A binder at this site on the HicB-like antitoxin domain-containing protein faces a mixed surface: β-strands on which greasy and aromatic side chains lie among polar and acidic ones, beside a hydrophobic stretch of helix. The problem is to cover the nonpolar parts without stripping water from polar groups and leaving them unpartnered.

Target sequence: MSLKFTIIYHKESKWYVAFCPDLGVTSQGETLEKAQDNIKEAIELYLEDAPKEEVARFTDTPFVETIEINKV

The binder was a nanobody, which began as: DVQLVESGGGLVQPGGSLRLSCAYSGSLSSSYIIDWYRQAPGKERELVAGITIYLDIGADSTNYADSVKGRFTISRDSAKNTVYLQMNSLKPEDTAVYYCNAMQYIGVELYEYWGQGTQVTVSS

Here is the predicted structure of the unmutated complex.
Amino acid sequence: MSLKFTIIYHKESKWYVAFCPDLGVTSQGETLEKAQDNIKEAIELYLEDAPKEEVARFTDTPFVETIEINKV
Amino acid sequence: DVQLVESGGGLVQPGGSLRLSCAYSGSLSSSYIIDWYRQAPGKERELVAGITIYLDIGADSTNYADSVKGRFTISRDSAKNTVYLQMNSLKPEDTAVYYCNAMQYIGVELYEYWGQGTQVTVSS
Repeated sequence: MSLKFTIIYHKESKWYVAFCPDLGVTSQGETLEKAQDNIKEAIELYLEDAPKEEVARFTDTPFVETIEINKV
Repeated sequence: DVQLVESGGGLVQPGGSLRLSCAYSGSLSSSYIIDWYRQAPGKERELVAGITIYLDIGADSTNYADSVKGRFTISRDSAKNTVYLQMNSLKPEDTAVYYCNAMQYIGVELYEYWGQGTQVTVSS
């Protein structure tokens, strides 16, 4: 069974910072691709010690959206 | 409310070594990033090395700019809340002000904190 996590990315200076809000795990990389690889490794490391019942709920993909609000 | 203080800068000959320290304090989450940046005169600030700290796992992940791989090593002393940058085989182009930077997420927002910098000069 595959587990599914939400990742949020920010670009700081010329680097990418990645955050998994489901697990509270952060990583970074010099390119977006490297940040993607690094957050995956961090999640995998987190899961090695996590209780199985704690992670069992991450089987569904949430819908995620960014909304722009213009304040007048 | 995070504060960062750099130390360990100085003048060194080409081929020499220095160790920079970044002591940090304040409210940090269970997962955060400490980076070293540098800025030479007339140049943009660039990332040199970073360490991602996972307190819940007891493990750290490191990354380096290509220009310093194999020469610089970033490490941490968790007992002292201090990150080190060991700089070996120093070159004149490593001359810069080195800044410590911390990043963490509070909610889904990224927060960033900067130290005041420490000068490293590589010259004969």

Residues are numbered sequentially along each chain, not by an antibody scheme, and all mutations are in the binder. Every structure and every change in binding described here was computed, and none was measured. The starting design, which could not be placed reliably on the target, was the first incumbent, meaning the best design so far, from which each variant was made and against which it was judged.

## Variant 1: Asp56Lys

Asp56Lys, a charge reversal in CDR2, was predicted to be neutral. The lysine lay against target Tyr46, whereas the starting design had offered no dependable contacts. That contact brought no clear advantage, and the mutation was not kept.

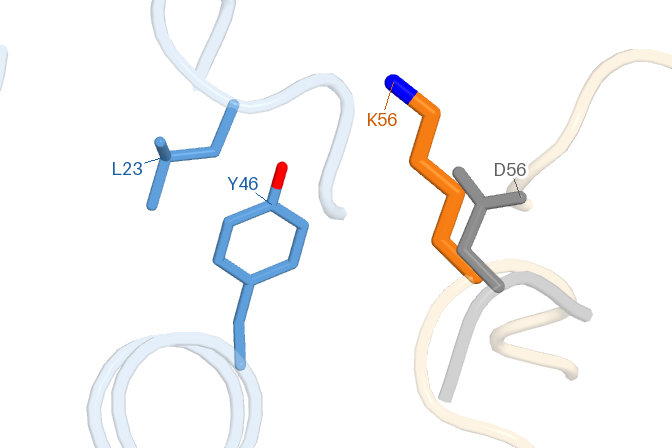
Asp56Lys, with the old side chain in gray, the new one in orange, and target Leu23 and Tyr46 in blue. Here and below, any dashes link polar atoms that lie close in one sampled model; only those that persist from model to model count as bonds in the text.

## Variant 2: Gly107Lys/Val108Pro

The CDR3 pair Gly107Lys/Val108Pro was inferior to the incumbent by the score. Neither design had a trustworthy binding mode, so contacts cannot explain this. Losing a flexible glycine and adding a proline next door may have restricted the loop unfavorably.

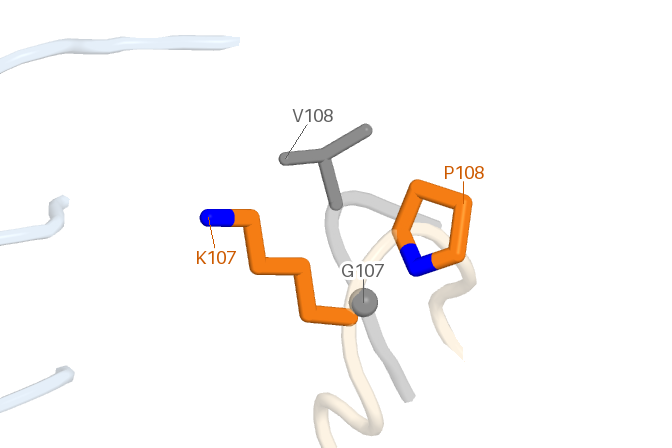
Gly107Lys/Val108Pro, with the old binder laid onto the new pose and no target residue near enough to draw.

## Variant 3: Thr52Ile/Leu110Trp

Thr52Ile in CDR2, together with Leu110Trp in CDR3, was predicted to diminish binding. Both mutations added hydrophobic bulk, but the binder's placement stayed uncertain and neither could be singled out as the cause.

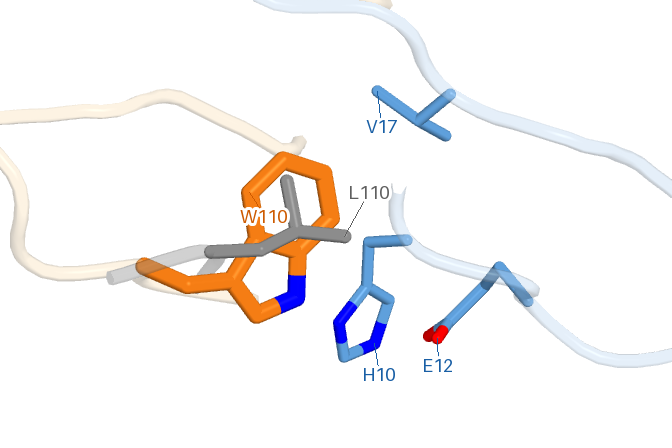
Leu110Trp beside target His10, Glu12 and Val17.

## Variant 4: Tyr105Asn

Tyr105Asn in CDR3 left predicted binding about where it was, and was not retained. An aromatic ring gave way to a small amide, but with no settled pose before or after, this said little about the ring's role in a formed interface.

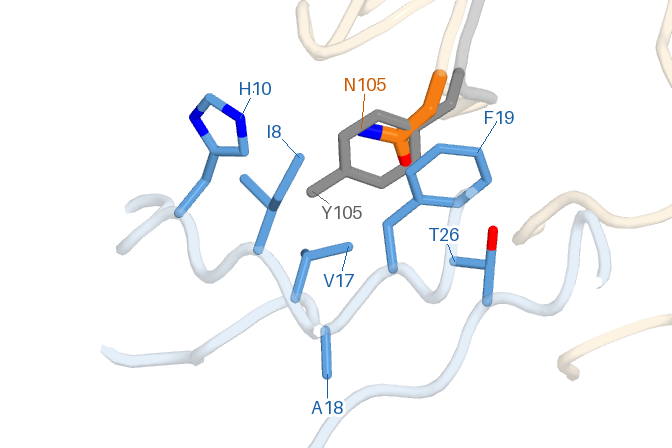
Tyr105Asn with target Ile8, His10, Val17, Ala18, Phe19 and Thr26.

## Variant 5: Asp35Ile

In CDR1, Asp35Ile was predicted to be deleterious. The complex was too uncertain to assign contacts, although a branched hydrocarbon could not have replaced any hydrogen bond open to the carboxylate.

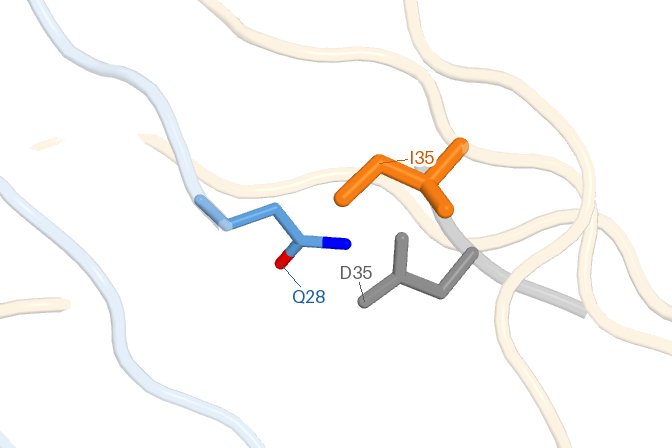
Asp35Ile near target Gln28.

## Variant 6: Tyr105Glu

Tyr105Glu was predicted to destabilize the complex. Again no reliable pose emerged. Since asparagine had been tolerated here, the added negative charge is a likelier cause than the loss of the ring alone.

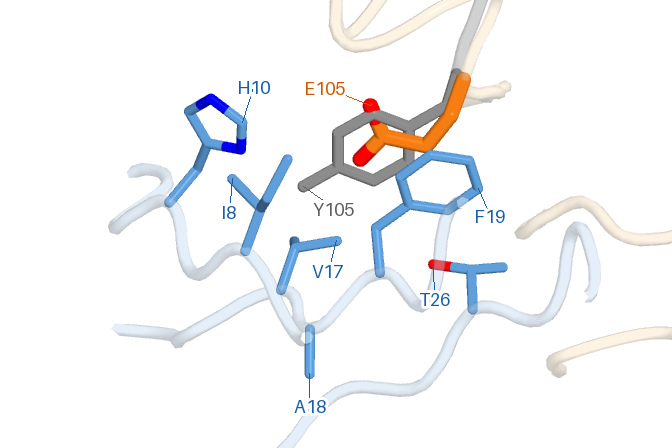
Tyr105Glu among target Ile8, His10, Val17, Ala18, Phe19 and Thr26.

## Variant 7: Glu112Leu

Glu112Leu in CDR3 was predicted to boost binding, and this variant became the incumbent. The binder now took up a defined position, with Leu112 resting against target Glu12. A glutamate in that spot would have put like charges side by side, so relief of repulsion is a plausible explanation. Leucine can also lie along the methylene groups of a glutamate without needing a polar partner.

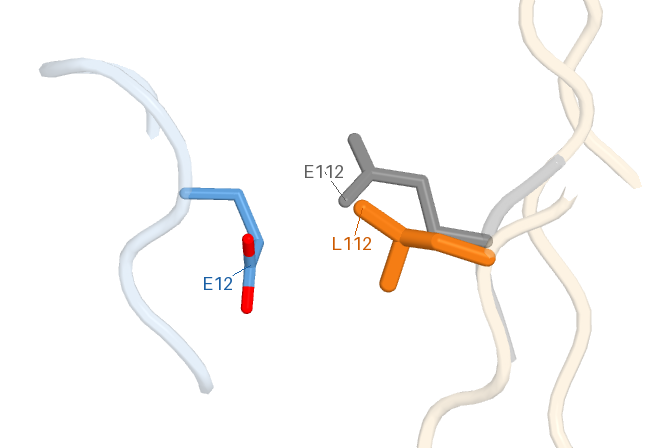
Glu112Leu next to target Glu12.

## Variant 8: Thr52Gly/Leu110Tyr

With Thr52Gly/Leu110Tyr, the modelled interface deteriorated. In the incumbent, binder Thr52 touched target Thr26, and binder Leu110 sat against target His10, Glu12 and Val17. The variant lost its defined pose. Glycine removed a contacting side chain and tyrosine may have fitted poorly, but their effects could not be separated.

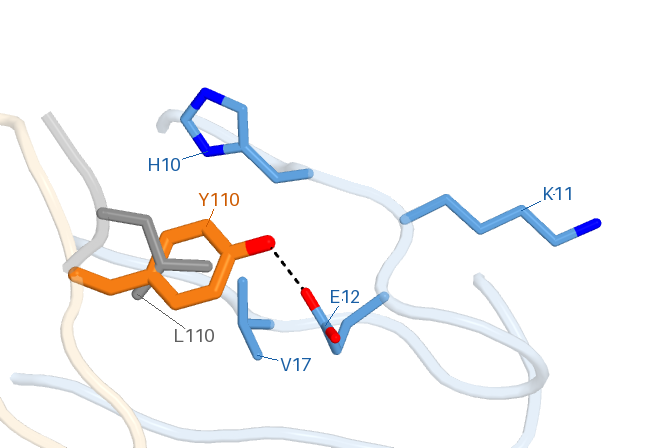
Leu110Tyr with target His10, Lys11, Glu12 and Val17.

## Variant 9: Asp35Phe

Asp35Phe was predicted to be strongly deleterious. Binder Asp35 had been hydrogen-bonded to target Gln28, and with phenylalanine the binder could no longer be placed with confidence. Taken with the isoleucine result, this suggests that a hydrophobic side chain is a poor partner here for the glutamine's amide.

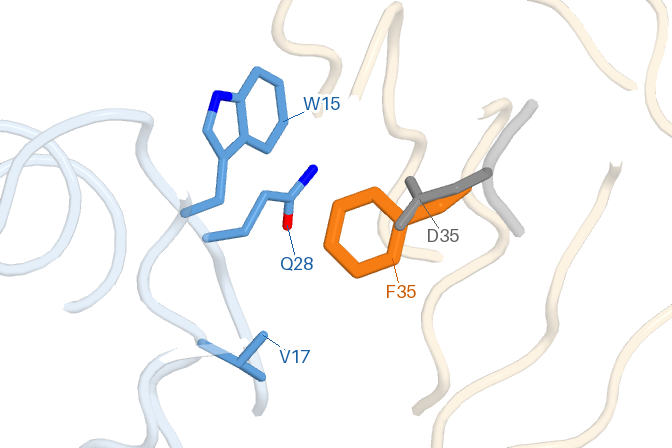
Asp35Phe with target Trp15, Val17 and Gln28.

## Variant 10: Ile57Leu/Met103Lys

Ile57Leu/Met103Lys was superior by the score, and both mutations were carried forward. In CDR2, Leu57 lay against the target helix at Leu45 and Tyr46, as isoleucine had. In CDR3, Lys103 kept methionine's contact with target Val17 and also reached target Glu12, which binder Leu110 ceased to touch.

Lysine offers a long hydrocarbon stem with a positive tip, a reasonable match for a valine beside an acid, although no salt bridge was seen. Leucine's different branching might equally have helped, so the gain belongs to the pair.

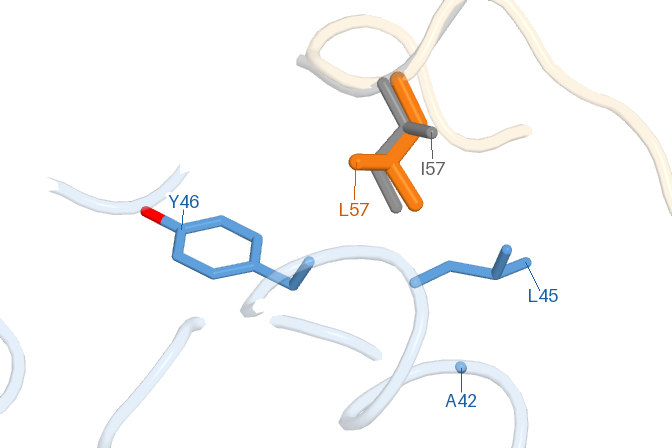
Ile57Leu beside target Ala42, Leu45 and Tyr46.

## Variant 11: Ser31Thr/Gly50Ser

Ser31Thr/Gly50Ser was predicted to destabilize the complex severely. Ser31 in CDR1 had touched target Val25 and hydrogen-bonded to the backbone of target Thr26, while Gly50 in CDR2 only grazed target Gln28. No dependable pose survived. Both side chains grew only a little, which hints at limited room or a sensitive backbone at one position or both.

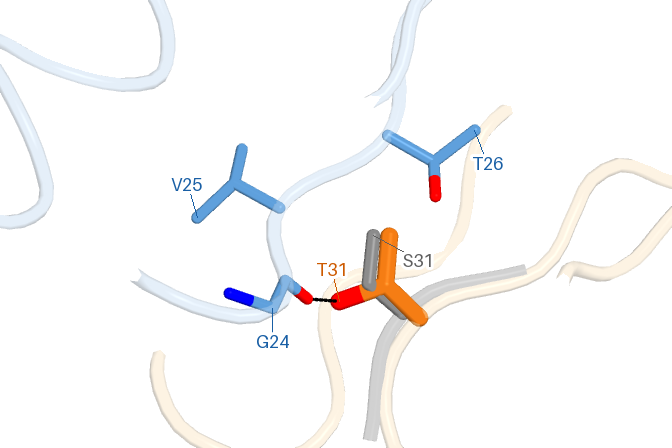
Ser31Thr alongside target Gly24, Val25 and Thr26.

## Variant 12: Leu110Val

On its own, Leu110Val was predicted to diminish binding sharply. Leucine had covered target His10 and Val17, and with valine the binder's placement became uncertain. Valine is hydrophobic too, but shorter and branched closer to the backbone, so reach and shape probably mattered.

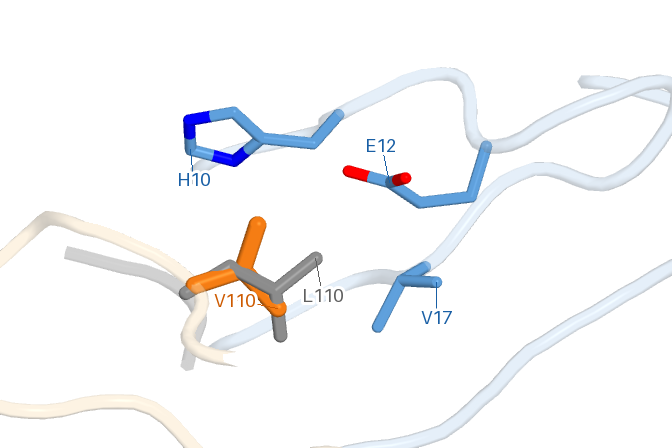
Leu110Val facing target His10, Glu12 and Val17.

## Variant 13: Thr52Val/Tyr54Asn

The modelled interface improved greatly with the CDR2 pair Thr52Val/Tyr54Asn, which gave the new incumbent. Where threonine had touched only target Thr26, Val52 lay along target Thr26, Ser27 and Gln28. Binder Asn54 preserved tyrosine's hydrogen bond to the backbone of target Thr26 and contacted target Val25 in place of Ala42.

Neighbors adjusted too. Binder Leu57 picked up target Ala42, and binder Ser31 exchanged its contact with target Val25 for a further hydrogen bond to target Thr26. A smaller residue at 54 and a nonpolar one at 52 may have let the loop settle more snugly on the strand, but neither mutation was tested alone.

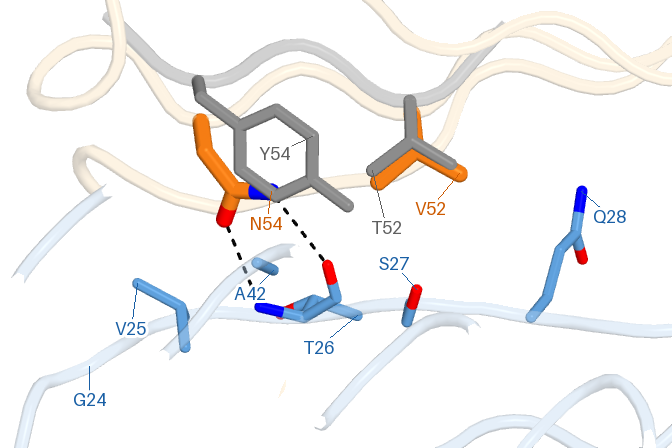
Thr52Val/Tyr54Asn with target Gly24 through Gln28 and Ala42.

## Variant 14: Ser31Thr/Leu110Phe

Ser31Thr/Leu110Phe was inferior by the score. Binder Thr31 retained serine's hydrogen bonds and added packing against target Phe19, Gly24 and Thr26, while binder Phe110 met target His10 and Val17 as leucine had.

The cost may have fallen on binder Tyr105, which gained target Ile8 but lost its packing and hydrogen bond with target His10 and its bond to the backbone of target Val17. A mutated residue can keep its own partners while a neighbor loses others.

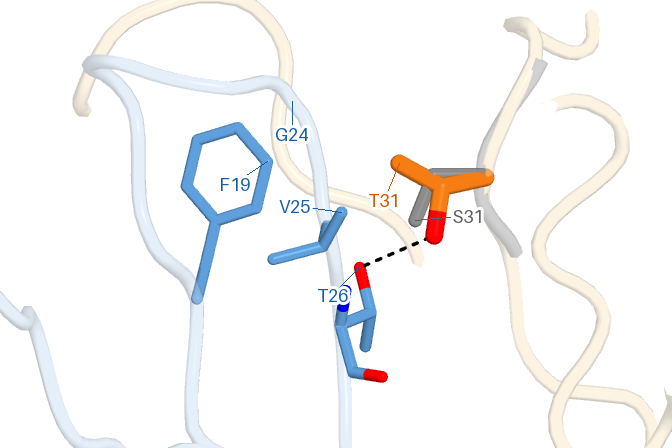
Ser31Thr with target Phe19, Gly24, Val25 and Thr26.

## Variant 15: Asp35Ser/Leu57Arg

Asp35Ser/Leu57Arg was predicted to be deleterious. Serine lost aspartate's hydrogen bond to target Gln28 and found no lasting partner. Binder Leu57 had nestled among target Val25, Ala42, Leu45 and Tyr46. Arginine instead hydrogen-bonded to that tyrosine, ran along it and target Asp49 and Ala50, and formed a salt bridge with target Glu54.

Elsewhere, target Glu12 gained a hydrogen bond from binder Tyr37 and a salt bridge from binder Lys103, while binder Asn54 left target Val25. The new polar contacts apparently did not repay what was lost, perhaps because water competes well for such groups.

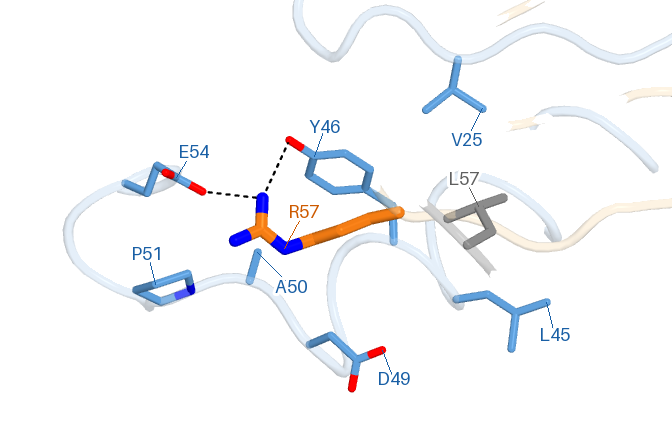
Leu57Arg with target Val25, Leu45, Tyr46, Asp49, Ala50, Pro51 and Glu54.

## Variant 16: Ser31Asp/Leu57Tyr

Under Ser31Asp/Leu57Tyr, the modelled interface deteriorated markedly. Aspartate, whose charged side chain cannot donate a hydrogen bond, lost serine's bonds to target Thr26 and merely brushed that strand. Of leucine's partners on the target, binder Tyr57 kept only Tyr46, possibly because the ring was too large for the same niche. Binder Tyr37 also parted from target Ser13, and binder Asn54 from target Val25.

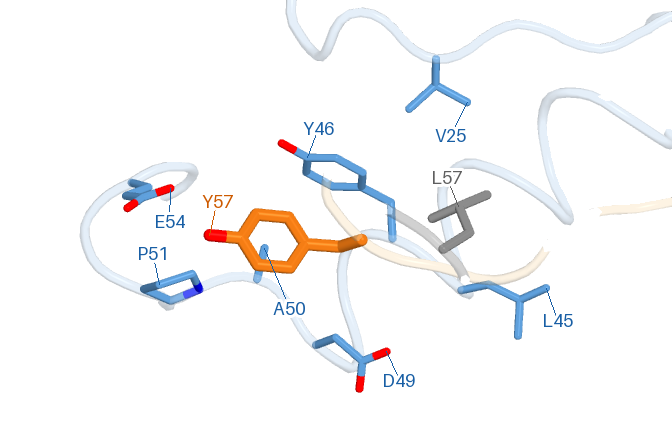
Leu57Tyr near target Val25, Leu45, Tyr46, Asp49, Ala50, Pro51 and Glu54.

## Variant 17: Gly50Arg/Leu57Phe

Gly50Arg/Leu57Phe was far inferior by the score. Where glycine had scarcely reached target Gln28, Arg50 pressed on target Trp15 and Gln28 and formed a salt bridge with target Glu12. Binder Phe57 held leucine's contacts except target Ala42.

Binder Ile33 and Asp35 both lost their hold on target Gln28, and Asp35 ended up near the like charge of target Glu12. New hydrogen bonds from binder Tyr37 to target Glu12 and binder Ser61 to target Gln28 did not compensate. Arginine may have crowded an existing network, though phenylalanine could share the blame.

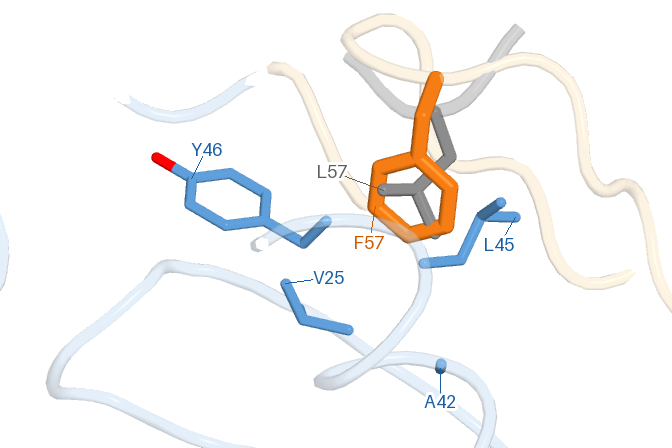
Leu57Phe with target Val25, Ala42, Leu45 and Tyr46.

## Variant 18: Leu110Thr

Leu110Thr was predicted to destabilize the complex greatly. Leucine's packing against target His10 and Val17 gave way to glancing contact with target His10 and Glu12. Binder Tyr105 lost its hydrogen bonds to target His10 and the Val17 backbone. Binder Leu47 replaced Tyr37 against target Ser13, and binder Lys69 formed a salt bridge with target Glu30, suggesting that the nanobody had shifted. Like valine, threonine was probably too short.

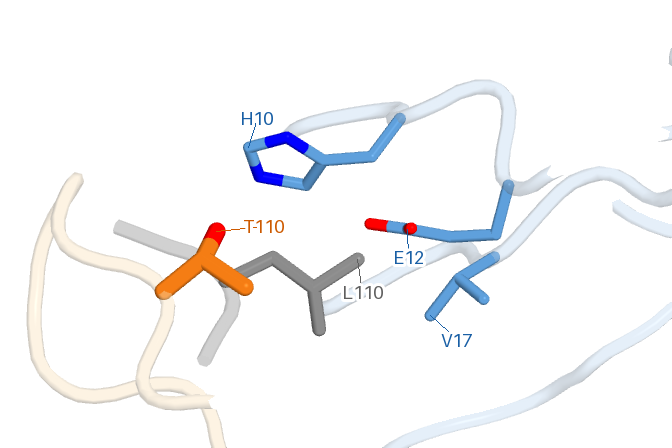
Leu110Thr opposite target His10, Glu12 and Val17.

## Variant 19: Lys103His

Lys103His was predicted to diminish binding substantially. Histidine stayed against target Glu12 but lost target Val17, which both lysine and methionine had reached. Its shorter, mostly uncharged side chain probably supplied neither the flexible stem nor the positive tip.

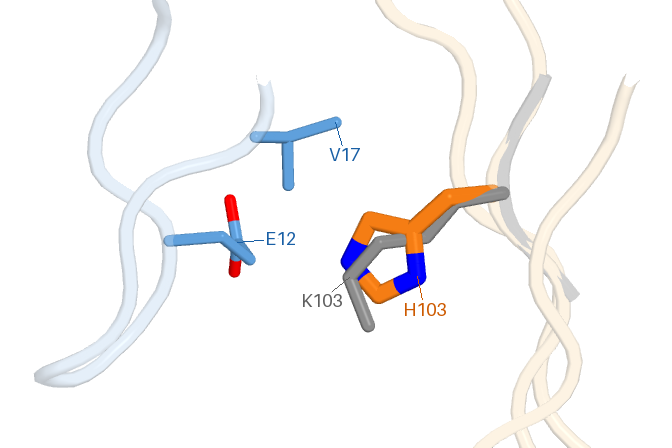
Lys103His with target Glu12 and Val17.

## The resulting design

The best design carried Thr52Val/Tyr54Asn/Ile57Leu/Met103Lys/Glu112Leu and was far superior to the start by the score, although its interface was predicted with only moderate confidence.

Final sequence: DVQLVESGGGLVQPGGSLRLSCAYSGSLSSSYIIDWYRQAPGKERELVAGIVINLDLGADSTNYADSVKGRFTISRDSAKNTVYLQMNSLKPEDTAVYYCNAKQYIGVELYLYWGQGTQVTVSS

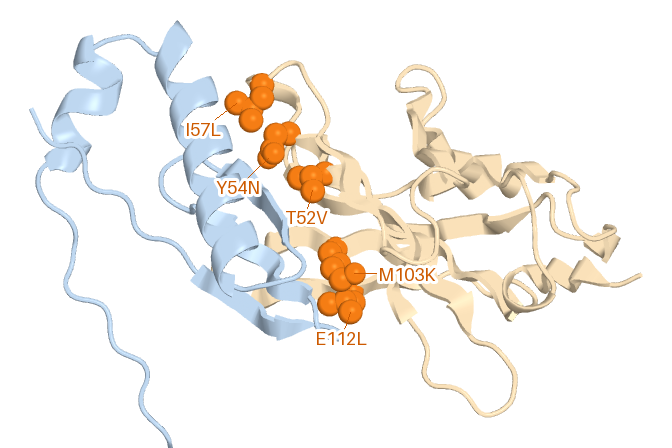
The whole final complex, with the target in pale blue, the binder in pale orange and the side chains that differ from the start as orange spheres.

## What this target wants

Along the target strand from Val25 to Gln28, the predictions favor compact side chains, several of them able to hydrogen-bond. Binder Ser31 and Asn54 bonded to target Thr26, binder Asp35 and Asn63 bonded to target Gln28, and binder Ile33 and Val52 supplied nonpolar packing. Where that strand meets the helix, they favor leucine at binder position 57.

Around target His10, Glu12 and Val17, they favor a long, flexible cation at binder position 103, leucine at 110, and leucine over an acid at 112. Binder Tyr105 contributed packing and hydrogen bonds in the final model, though it was never mutated once the pose was defined. The framework contacts with target Ser13 and Trp15 were also untested.

The predictions disfavor hydrophobic residues at binder position 35, glutamate at 105, histidine at 103 and short, β-branched residues at 110. Aromatics at 110, arginine or aromatics at 57, and replacements for Ser31 or Gly50 also fared poorly, but only in paired mutations, so those warnings are less certain. Overall, they favor preserving close packing and the existing hydrogen bonds over gaining salt bridges at their expense.